# Mutating an antibody against a Crinkler domain protein

The target is a Crinkler effector protein N-terminal domain-containing protein from Rickenella mellea, possibly just one domain of it.

Target sequence: MATPVGLIAHLPGEEEPFYVEVDLSALISGLKSKVQEARKHTALNGVHPDDLNLWKLEPPMRTVDLCARLSEMDISEFGVEMPSEDPVLNWFPTQPTSCVHFVVELGHFM

Starting antibody Fv: VH: QVQLVQSGSEVKKPGASVTVSCKASGYIFTFTYVHWVRQAPGQGLEWIGWIRVLNSEANYGQKFEDRVSMTRETSISTAYMELRSLRSDDTAVYYCLTVLFSDDGIFSYWGQGTLVTVSS VL: DIQMTQSPSTLSASVGDRVTITCRASQTVSDSLAWYQQKPGKAPNILIYKADFLANGVPARFSGGGSGTEFTLTISGLQPDDFATYYCQQSYSSPSTFGQGTKVEIK

Here is the predicted structure of the unmutated complex.
Amino acid sequence: MATPVGLIAHLPGEEEPFYVEVDLSALISGLKSKVQEARKHTALNGVHPDDLNLWKLEPPMRTVDLCARLSEMDISEFGVEMPSEDPVLNWFPTQPTSCVHFVVELGHFM
Amino acid sequence: QVQLVQSGSEVKKPGASVTVSCKASGYIFTFTYVHWVRQAPGQGLEWIGWIRVLNSEANYGQKFEDRVSMTRETSISTAYMELRSLRSDDTAVYYCLTVLFSDDGIFSYWGQGTLVTVSS
Amino acid sequence: DIQMTQSPSTLSASVGDRVTITCRASQTVSDSLAWYQQKPGKAPNILIYKADFLANGVPARFSGGGSGTEFTLTISGLQPDDFATYYCQQSYSSPSTFGQGTKVEIK
């Protein structure tokens, strides 16, 4: 039985990150589903998981550091987009630290 | 707060080009798509295309593919749409817009519009 | 391209009326349909997205319905502020396309 991994996500424009759990055997599309489920009654109300793009932070960082970087720098300088078809294990092979692990981008939506 | 401010109106002759700018403020520009939509006088809305700010990936409506270019300058939070080989039926108000996370789902934010008039 | 057809093109109504605008797609757009309101000289504002979700700040008298190829926008208890032009938009397939619009006028 695959062990779940706990990840901390950030939605741009919010002050507080949030926690999601996903099986390491899942695809990134499954992580998108967990992200949507966690926020479906607030920011992600009516947003499908496929409308989300997830950006792994390299390295992971504390929320205060992320907010500062996002106001000064391009995410492409400290993050990598995770393709939906990739296994979660490829991106998070071990339980990461307690920093923010990925950022959620809303797709084109229109 | 969230604001998209477009460049001023333009008067052009057939065959010329126009570039409309769209300066964003009050949100994180990088994680967004900018869409361009136009509206001819007294007519409905027509989608032109979008640009993904992060990587400049763009998607254009087939009608516009050979005449439109969408770009951005991330350092000044500005998107651009160039329309080339103008003709009189390109006369329209051109809008930029984006879609953002909101407290209860999503919301769209629109620029004020830029009138482009194409006449001899 | 997916063609979006609205009906009626013009609708005359009185304050307090219940009005329904329909939007038909030439092929399925699943639930990827939005409704916009536009007043003269202004940019459109989103009302409904994903067929039936109210955008932030939109009054509860607006509601959306349908899926696939048939969609509706309903205004229950029409107010003076609601006299405007309404557009549907599909975002299921590129290029994104709009209906031709429905003008709601005072009777």
């Amino acid at each position: 039985m695959a062990t779940p991994v706990g990840l901390i996500a950030h939605l741009p424009g919010e002050e507080e990150p949030f926690y999601v759990e996903v099986d390491l055997s899942a695809l990134i599309s499954g992580l998108k589903s967990k992200v949507q489920e966690a926020r479906k009654h607030t920011a992600l109300n009516g947003v499908h998981p496929d409308d989300l793009n997830l950006w792994k932070l390299e390295p992971p960082m504390r929320t205060v550091d992320l907010c500062a970087r996002l106001s000064e720098m391009d995410i492409s300088e400290f993050g990598v987009e995770m393709p939906s078809e990739d296994p979660v294990l490829n991106w998070f092979p071990t339980q990461p630290t307690s920093c923010v692990h990925f950022v959620v981008e809303l797709g084109h939506f229109m | 707060q969230v604001q998209l401010v477009q460049s001023g109106s333009e008067v052009k002759k057939p065959g010329a080009s126009v570039t409309v700018s769209c300066k964003a403020s009050g949100y994180i520009f990088t994680f967004t798509y900018v869409h361009w939509v136009r509206q001819a006088p007294g007519q409905g809305l027509e989608w032109i295309g979008w640009i993904r700010v992060l990587n400049s990936e763009a998607n254009y409506g087939q009608k516009f593919e050979d005449r439109v270019s969408m770009t951005r300058e991330t350092s000044i939070s500005t998107a651009y749409m160039e329309l080339r080989s103008l003709r009189s039926d390109d006369t329209a108000v051109y809008y930029c817009l984006t879609v953002l996370f909101s407290d209860d789902g999503i919301f769209s934010y629109w620029g004020q519009g830029t009138l482009v008039t194409v006449s001899s | 391209d997916i063609q979006m057809t609205q009906s009626p093109s013009t609708l005359s109504a009185s304050v307090g009326d219940r009005v329904t605008i329909t939007c038909r797609a030439s092929q399925t757009v699943s639930d990827s349909l939005a409704w916009y309101q536009q007043k003269p000289g202004k940019a459109p504002n989103i009302l409904i997205y994903k067929a039936d979700f109210l955008a932030n700040g939109v009054p509860a008298r607006f509601s959306g319905g349908g899926s696939g190829t048939e969609f509706t926008l309903t205004i229950s208890g029409l107010q003076p502020d609601d006299f405007a032009t309404y557009y549907c938009q599909q975002s299921y397939s590129s290029p994104s396309t709009f209906g031709q619009g429905t003008k709601v006028e005072i009777k």

The site combines a hydrophobic patch around Leu11, Pro12, Leu70 and Ile75, the loop from Thr42 to His48, and the tail from Glu105 to Met110, with several acidic residues nearby. Antibody residues are labelled HC (heavy chain) or LC (light chain), and unlabelled residues belong to the target. Numbering is sequential along each chain.

All structures and binding effects here are computed and would need testing at the bench. Each variant is compared with the reference, the best design up to that point.

## HC R52N

HC Arg52 forms salt bridges with Glu81 and Glu105. With asparagine in its place, the variant is far inferior by the score and cannot be placed reliably on the target. A short, neutral amide probably cannot replace a long cation between two carboxylates.

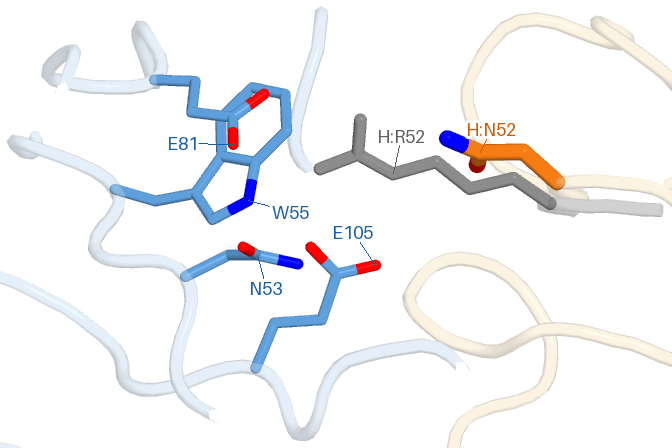
HC R52N overlaid on the reference pose near Glu81 and Glu105, with the old side chain gray, the new one orange and target residues blue. Dashes in these pictures mark polar contacts in a single prediction; the description keeps to bonds found in a majority of the models.

## HC Y33F and LC S32Y

HC Tyr33 rests against Gly107 and His108, while LC Ser32 has no lasting contact. The pair of mutations comes out ahead in the prediction and becomes the reference.

HC Phe33 keeps both neighbours and adds Glu105. LC Tyr32 reaches His48 and Phe109 and hydrogen-bonds to Asp51. Filling unused space with a hydroxyl-bearing ring plausibly helps, though neither mutation is tested alone.

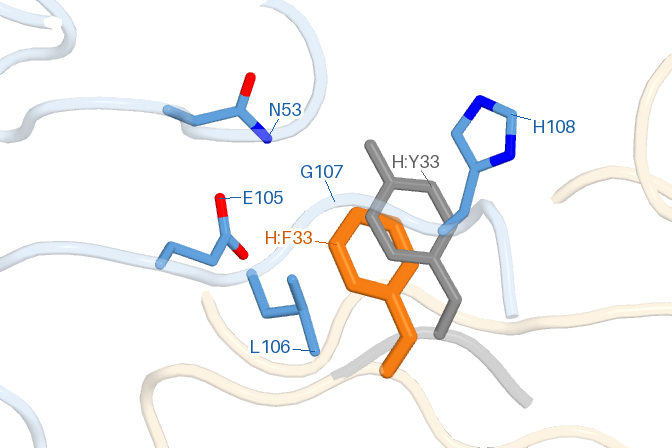
HC Y33F beside Glu105, Gly107 and His108.

## HC R52L

Leucine now replaces the arginine that pairs with Glu81 and Glu105. This variant falls far behind in the prediction, with no trustworthy binding mode. Polar and hydrophobic replacements fare alike, suggesting that the position needs charge and reach.

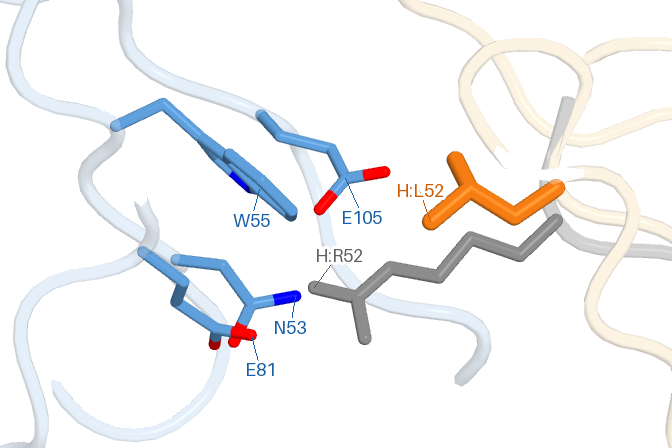
HC R52L overlaid on the reference pose near Glu81 and Glu105.

## HC W50N and G105N

HC Trp50 lies against His108, and HC Gly105 shares a backbone hydrogen bond with Thr42. By the score, the double asparagine variant is far inferior. Its placement is uncertain, and either the lost ring or a new side chain at a close backbone contact could be responsible.

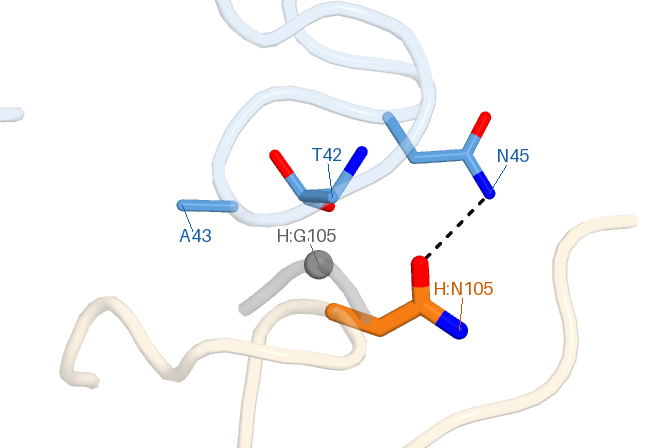
HC G105N near Thr42, Ala43 and Asn45.

## HC D103P

HC Asp103, in CDR-H3, only grazes Thr42 and Ala43. Proline comes out ahead in the prediction and joins the reference.

Its contacts are just as faint, while LC Lys50 trades its Asp51 salt bridge for contact with Gly46. These shifts do not explain the gain. Proline may stiffen the loop in a useful shape.

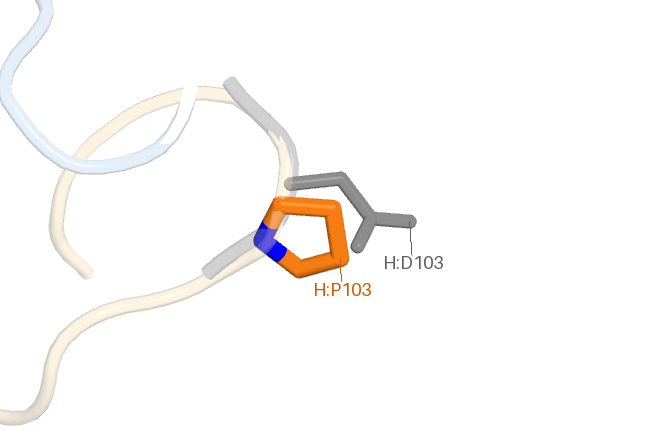
HC D103P, with no target residue close enough to be drawn.

## LC K50Y

In this reference, LC Lys50 touches Gly46. The tyrosine variant is inferior by the score.

The ring meets Gly46, Val47, His48 and Phe109, and hydrogen-bonds to Asp51 and the His48 backbone. However, HC Asp104 loses its backbone bond to Asn45, and LC Tyr49 leaves Gly46. Those losses, or removing a positive charge near Asp51, may outweigh the additions.

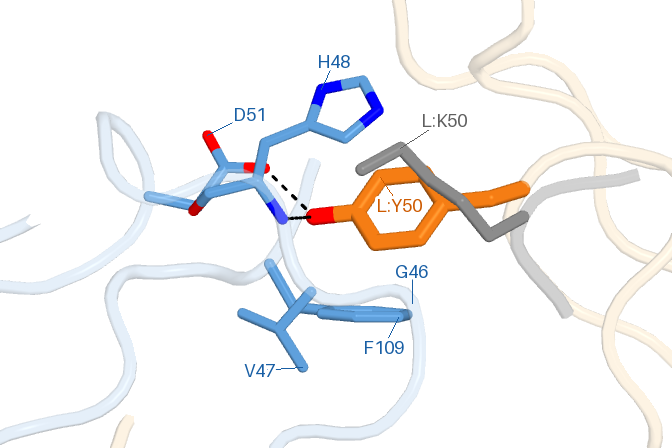
LC K50Y among Gly46, Val47, His48, Asp51 and Phe109.

## HC F31L

HC Phe31 spreads across Pro12, Trp55, Leu70, Ile75, Val103, Val104 and Glu105. Leucine proves superior by the score and is kept.

It covers less, retaining Pro12, Leu70 and Ile75. Elsewhere, the salt bridge from LC Lys50 to Asp51 returns, and LC Ser91 bonds to the Met110 backbone. A smaller hydrophobe may let the whole antibody settle more comfortably.

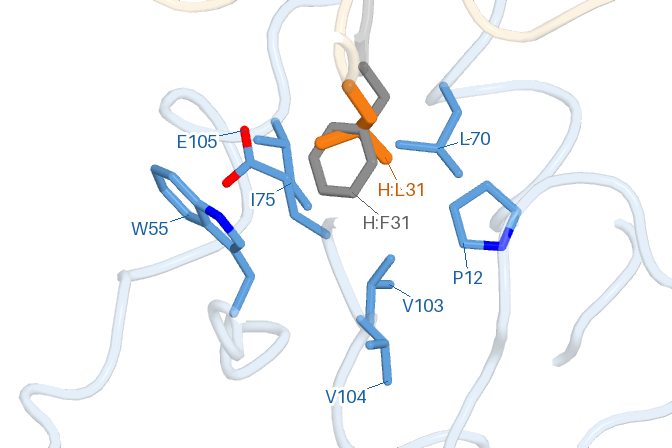
HC F31L in the patch around Pro12, Leu70 and Ile75.

## HC F101V and D104N

HC Phe101 sits among Leu11, Pro12, Leu44, Leu52 and Leu106, and HC Asp104 makes a backbone hydrogen bond to Asn45. Together, the mutations come out behind in the prediction.

HC Val101 touches only Leu11, Ala43 and Leu106, while HC Asn104 lacks the bond and just brushes Thr42. An underfilled hydrophobic pocket is a likely cause, although this pair cannot establish it.

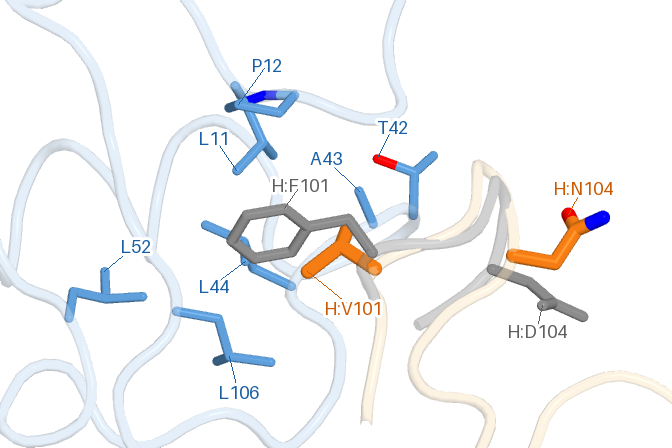
HC F101V and D104N near Leu11, Thr42, Leu44, Leu52 and Leu106.

## HC W50G, D104T and G105Y

These mutations alter the ring against His108 and the two residues whose backbones bond to Asn45 and Thr42. The prediction puts the variant far behind, without a dependable pose. Stripping away tryptophan could leave a cavity, and tyrosine could crowd CDR-H3, but their effects cannot be separated.

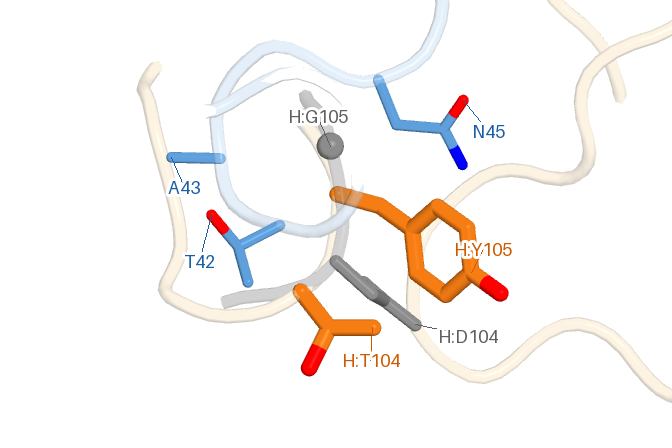
HC G105Y and D104T near Thr42, Ala43 and Asn45.

## HC I28A with LC S91W and Y92F

HC Ile28 touches Pro12 and Leu70, LC Ser91 bonds to the Met110 backbone, and LC Tyr92 has no persistent contact. The combination is inferior by the score.

Neither HC Ala28 nor LC Phe92 engages the target. LC Trp91 meets Asp51, Phe109 and Met110, but the serine's bond is gone and LC Tyr32 loses Asp51. The bulky ring may displace a useful neighbour, and the shortened HC side chain may also cost something.

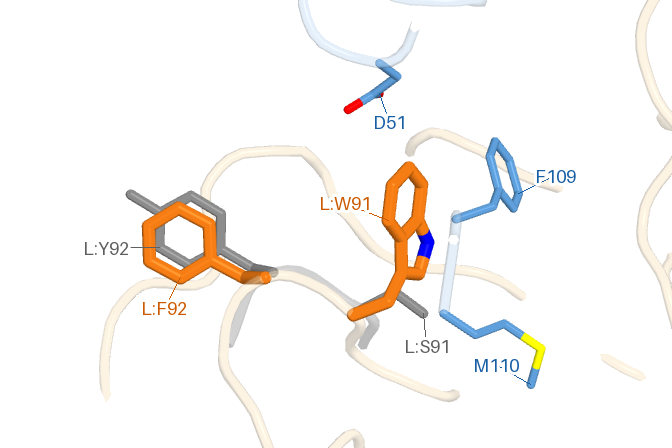
LC S91W and Y92F, with Asp51, Phe109 and Met110.

## HC T30I and W50D with LC F53Y

HC Thr30 skims Leu70 and Met73, HC Trp50 contacts His108, and LC Phe53 lies over Asn45 and Gly46. This set lands far behind in the prediction.

HC Ile30 touches Leu70 and Asp74, HC Asp50 hydrogen-bonds to His108, and LC Tyr53 keeps the same neighbours. Every variant replacing HC Trp50 has fared very poorly, hinting that its broad ring matters, though each includes other mutations.

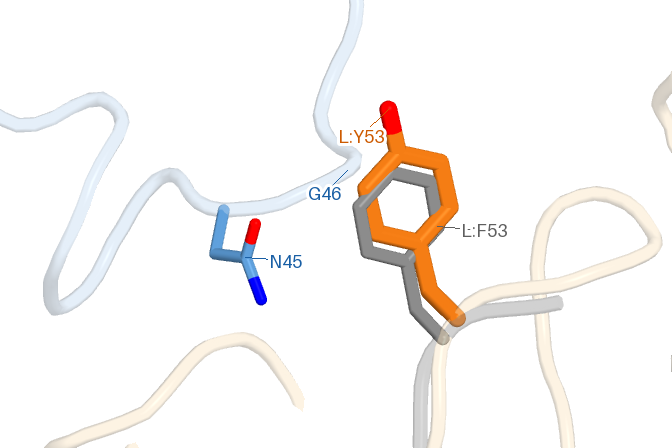
LC F53Y beside Asn45 and Gly46.

## HC F101V

This time only the phenylalanine in the leucine-rich pocket changes. Valine alone is inferior by the score.

It again loses Pro12, Leu44 and Leu52, and the CDR-H3 backbone bonds to Thr42 and Asn45 disappear too. The large ring appears both to fill the pocket and to position the loop.

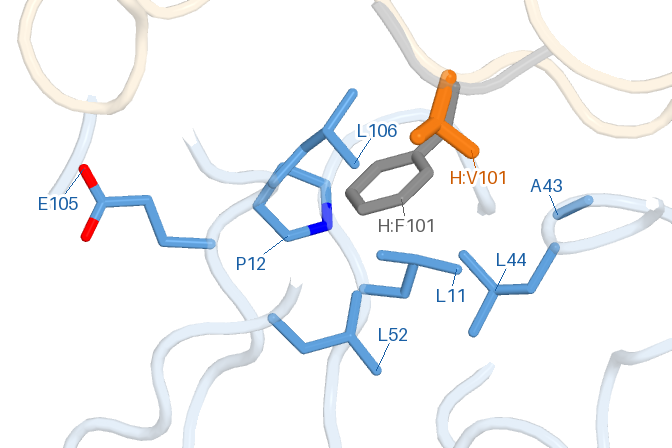
HC F101V among Leu11, Pro12, Leu44, Leu52 and Leu106.

## HC T30I

Here the threonine that skims Leu70 and Met73 is mutated by itself. The variant comes out behind in the prediction, though less severely than the earlier triple.

Isoleucine contacts Leu70 and Asp74, while LC Tyr32 loses Phe109. A nonpolar group may be a poor neighbour for the Asp74 carboxylate.

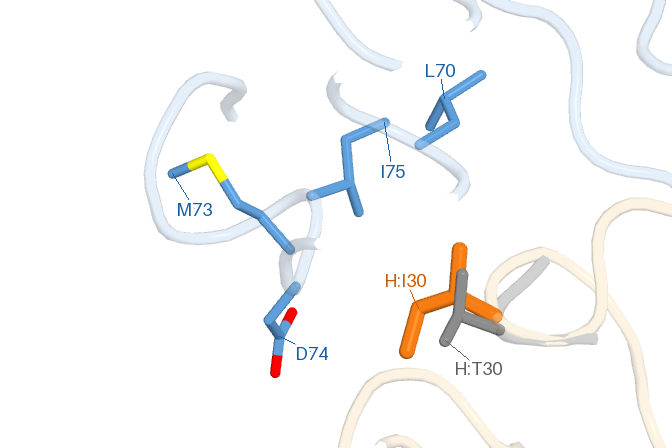
HC T30I near Leu70, Met73, Asp74 and Ile75.

## HC G105R

HC Gly105 pairs with Thr42 backbone to backbone. By the score, arginine is inferior.

That bond survives, but the neighbouring one from HC Asp104 to Asn45 is lost. Given the asparagine and tyrosine variants as well, this stretch seems to prefer glycine's small size and conformational freedom.

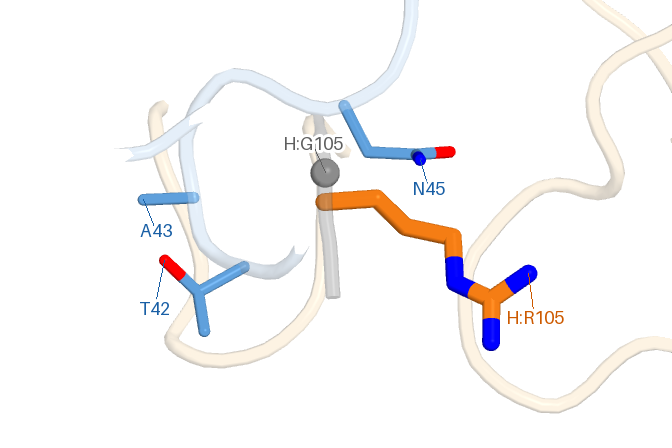
HC G105R near Thr42, Ala43 and Asn45.

## HC I28T, L54A and D104N

HC Ile28 touches Pro12 and Leu70, HC Leu54 meets Trp55 and Ile75, and HC Asp104 holds Asn45 through its backbone. The trio comes out ahead in the prediction and becomes the reference.

HC Thr28 keeps Leu70, HC Ala54 keeps Trp55 and gains a backbone bond to Ser76, and HC Asn104 preserves the Asn45 bond. The unchanged HC Thr30 now contacts Leu70 and Asp74 and hydrogen-bonds to the Ile75 backbone. Smaller side chains may allow a closer approach, but no single mutation can be credited.

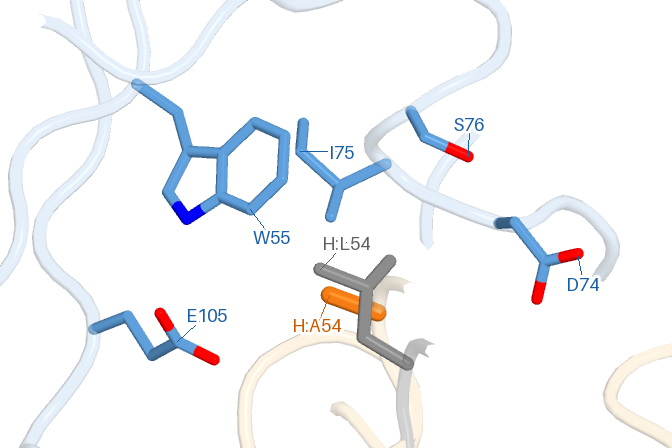
HC L54A near Trp55, Ile75 and Ser76.

## HC T32V and F33V with LC S91T

HC Thr32 lightly brushes Glu105, HC Phe33 covers Glu105, Gly107 and His108, and LC Ser91 touches Met110. The variant is far inferior by the score and yields no credible complex. Losing the ring against the target's tail is one possible cause among these changes.

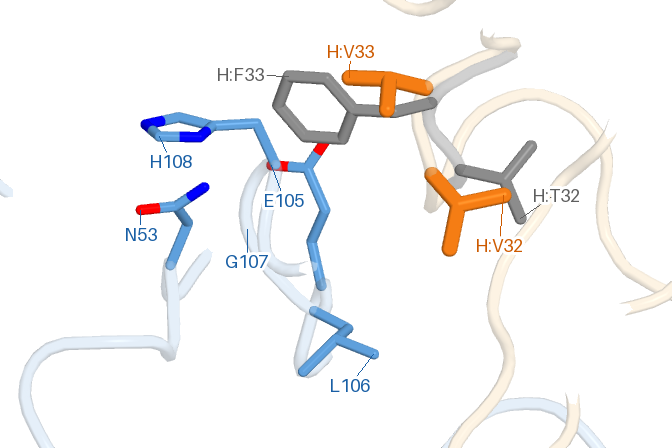
HC F33V and T32V overlaid on the reference pose near Glu105, Gly107 and His108.

## The resulting design

The best design carries HC I28T, F31L, Y33F, L54A, D103P and D104N, plus LC S32Y. It comes out far ahead of the start in the prediction, with a confidently modelled interface.

Final sequence: VH: QVQLVQSGSEVKKPGASVTVSCKASGYTFTLTFVHWVRQAPGQGLEWIGWIRVANSEANYGQKFEDRVSMTRETSISTAYMELRSLRSDDTAVYYCLTVLFSPNGIFSYWGQGTLVTVSS VL: DIQMTQSPSTLSASVGDRVTITCRASQTVSDYLAWYQQKPGKAPNILIYKADFLANGVPARFSGGGSGTEFTLTISGLQPDDFATYYCQQSYSSPSTFGQGTKVEIK

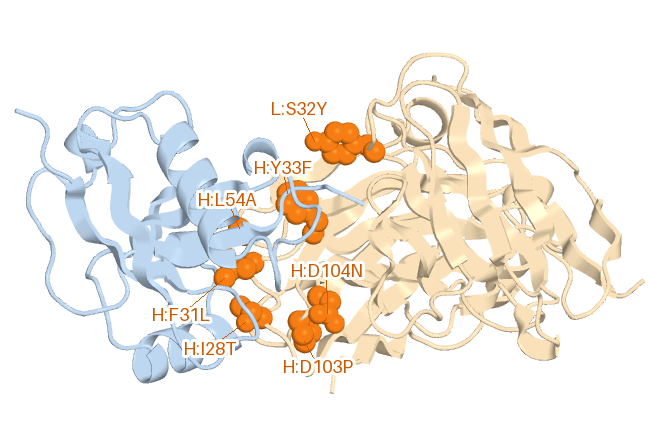
The final complex, with the target pale blue, the antibody pale orange and side chains that differ from the start as orange spheres.

## What this target wants

The predictions most clearly favor arginine at HC 52, pairing with Glu81 and Glu105, and a large hydrophobic ring at HC 101 among the target's leucines. Along the 70s stretch, they prefer leucine at HC 31 and hydrogen-bonding threonine at HC 30. In CDR-H3, they favor proline at HC 103 and glycine at HC 105, with backbone bonds to Thr42 and Asn45 intact. Lysine suits LC 50, near Asp51.

Evidence from combined mutations also supports aromatic rings at HC 33 and HC 50 against His108, tyrosine at LC 32, small residues at HC 28 and HC 54, and serine at LC 91.

The predictions discourage neutralizing HC Arg52, shrinking the rings at HC 33, 50 or 101, and adding bulk at HC 105 or LC 50. Extra contacts at one position are not enough when they disturb the surrounding fit.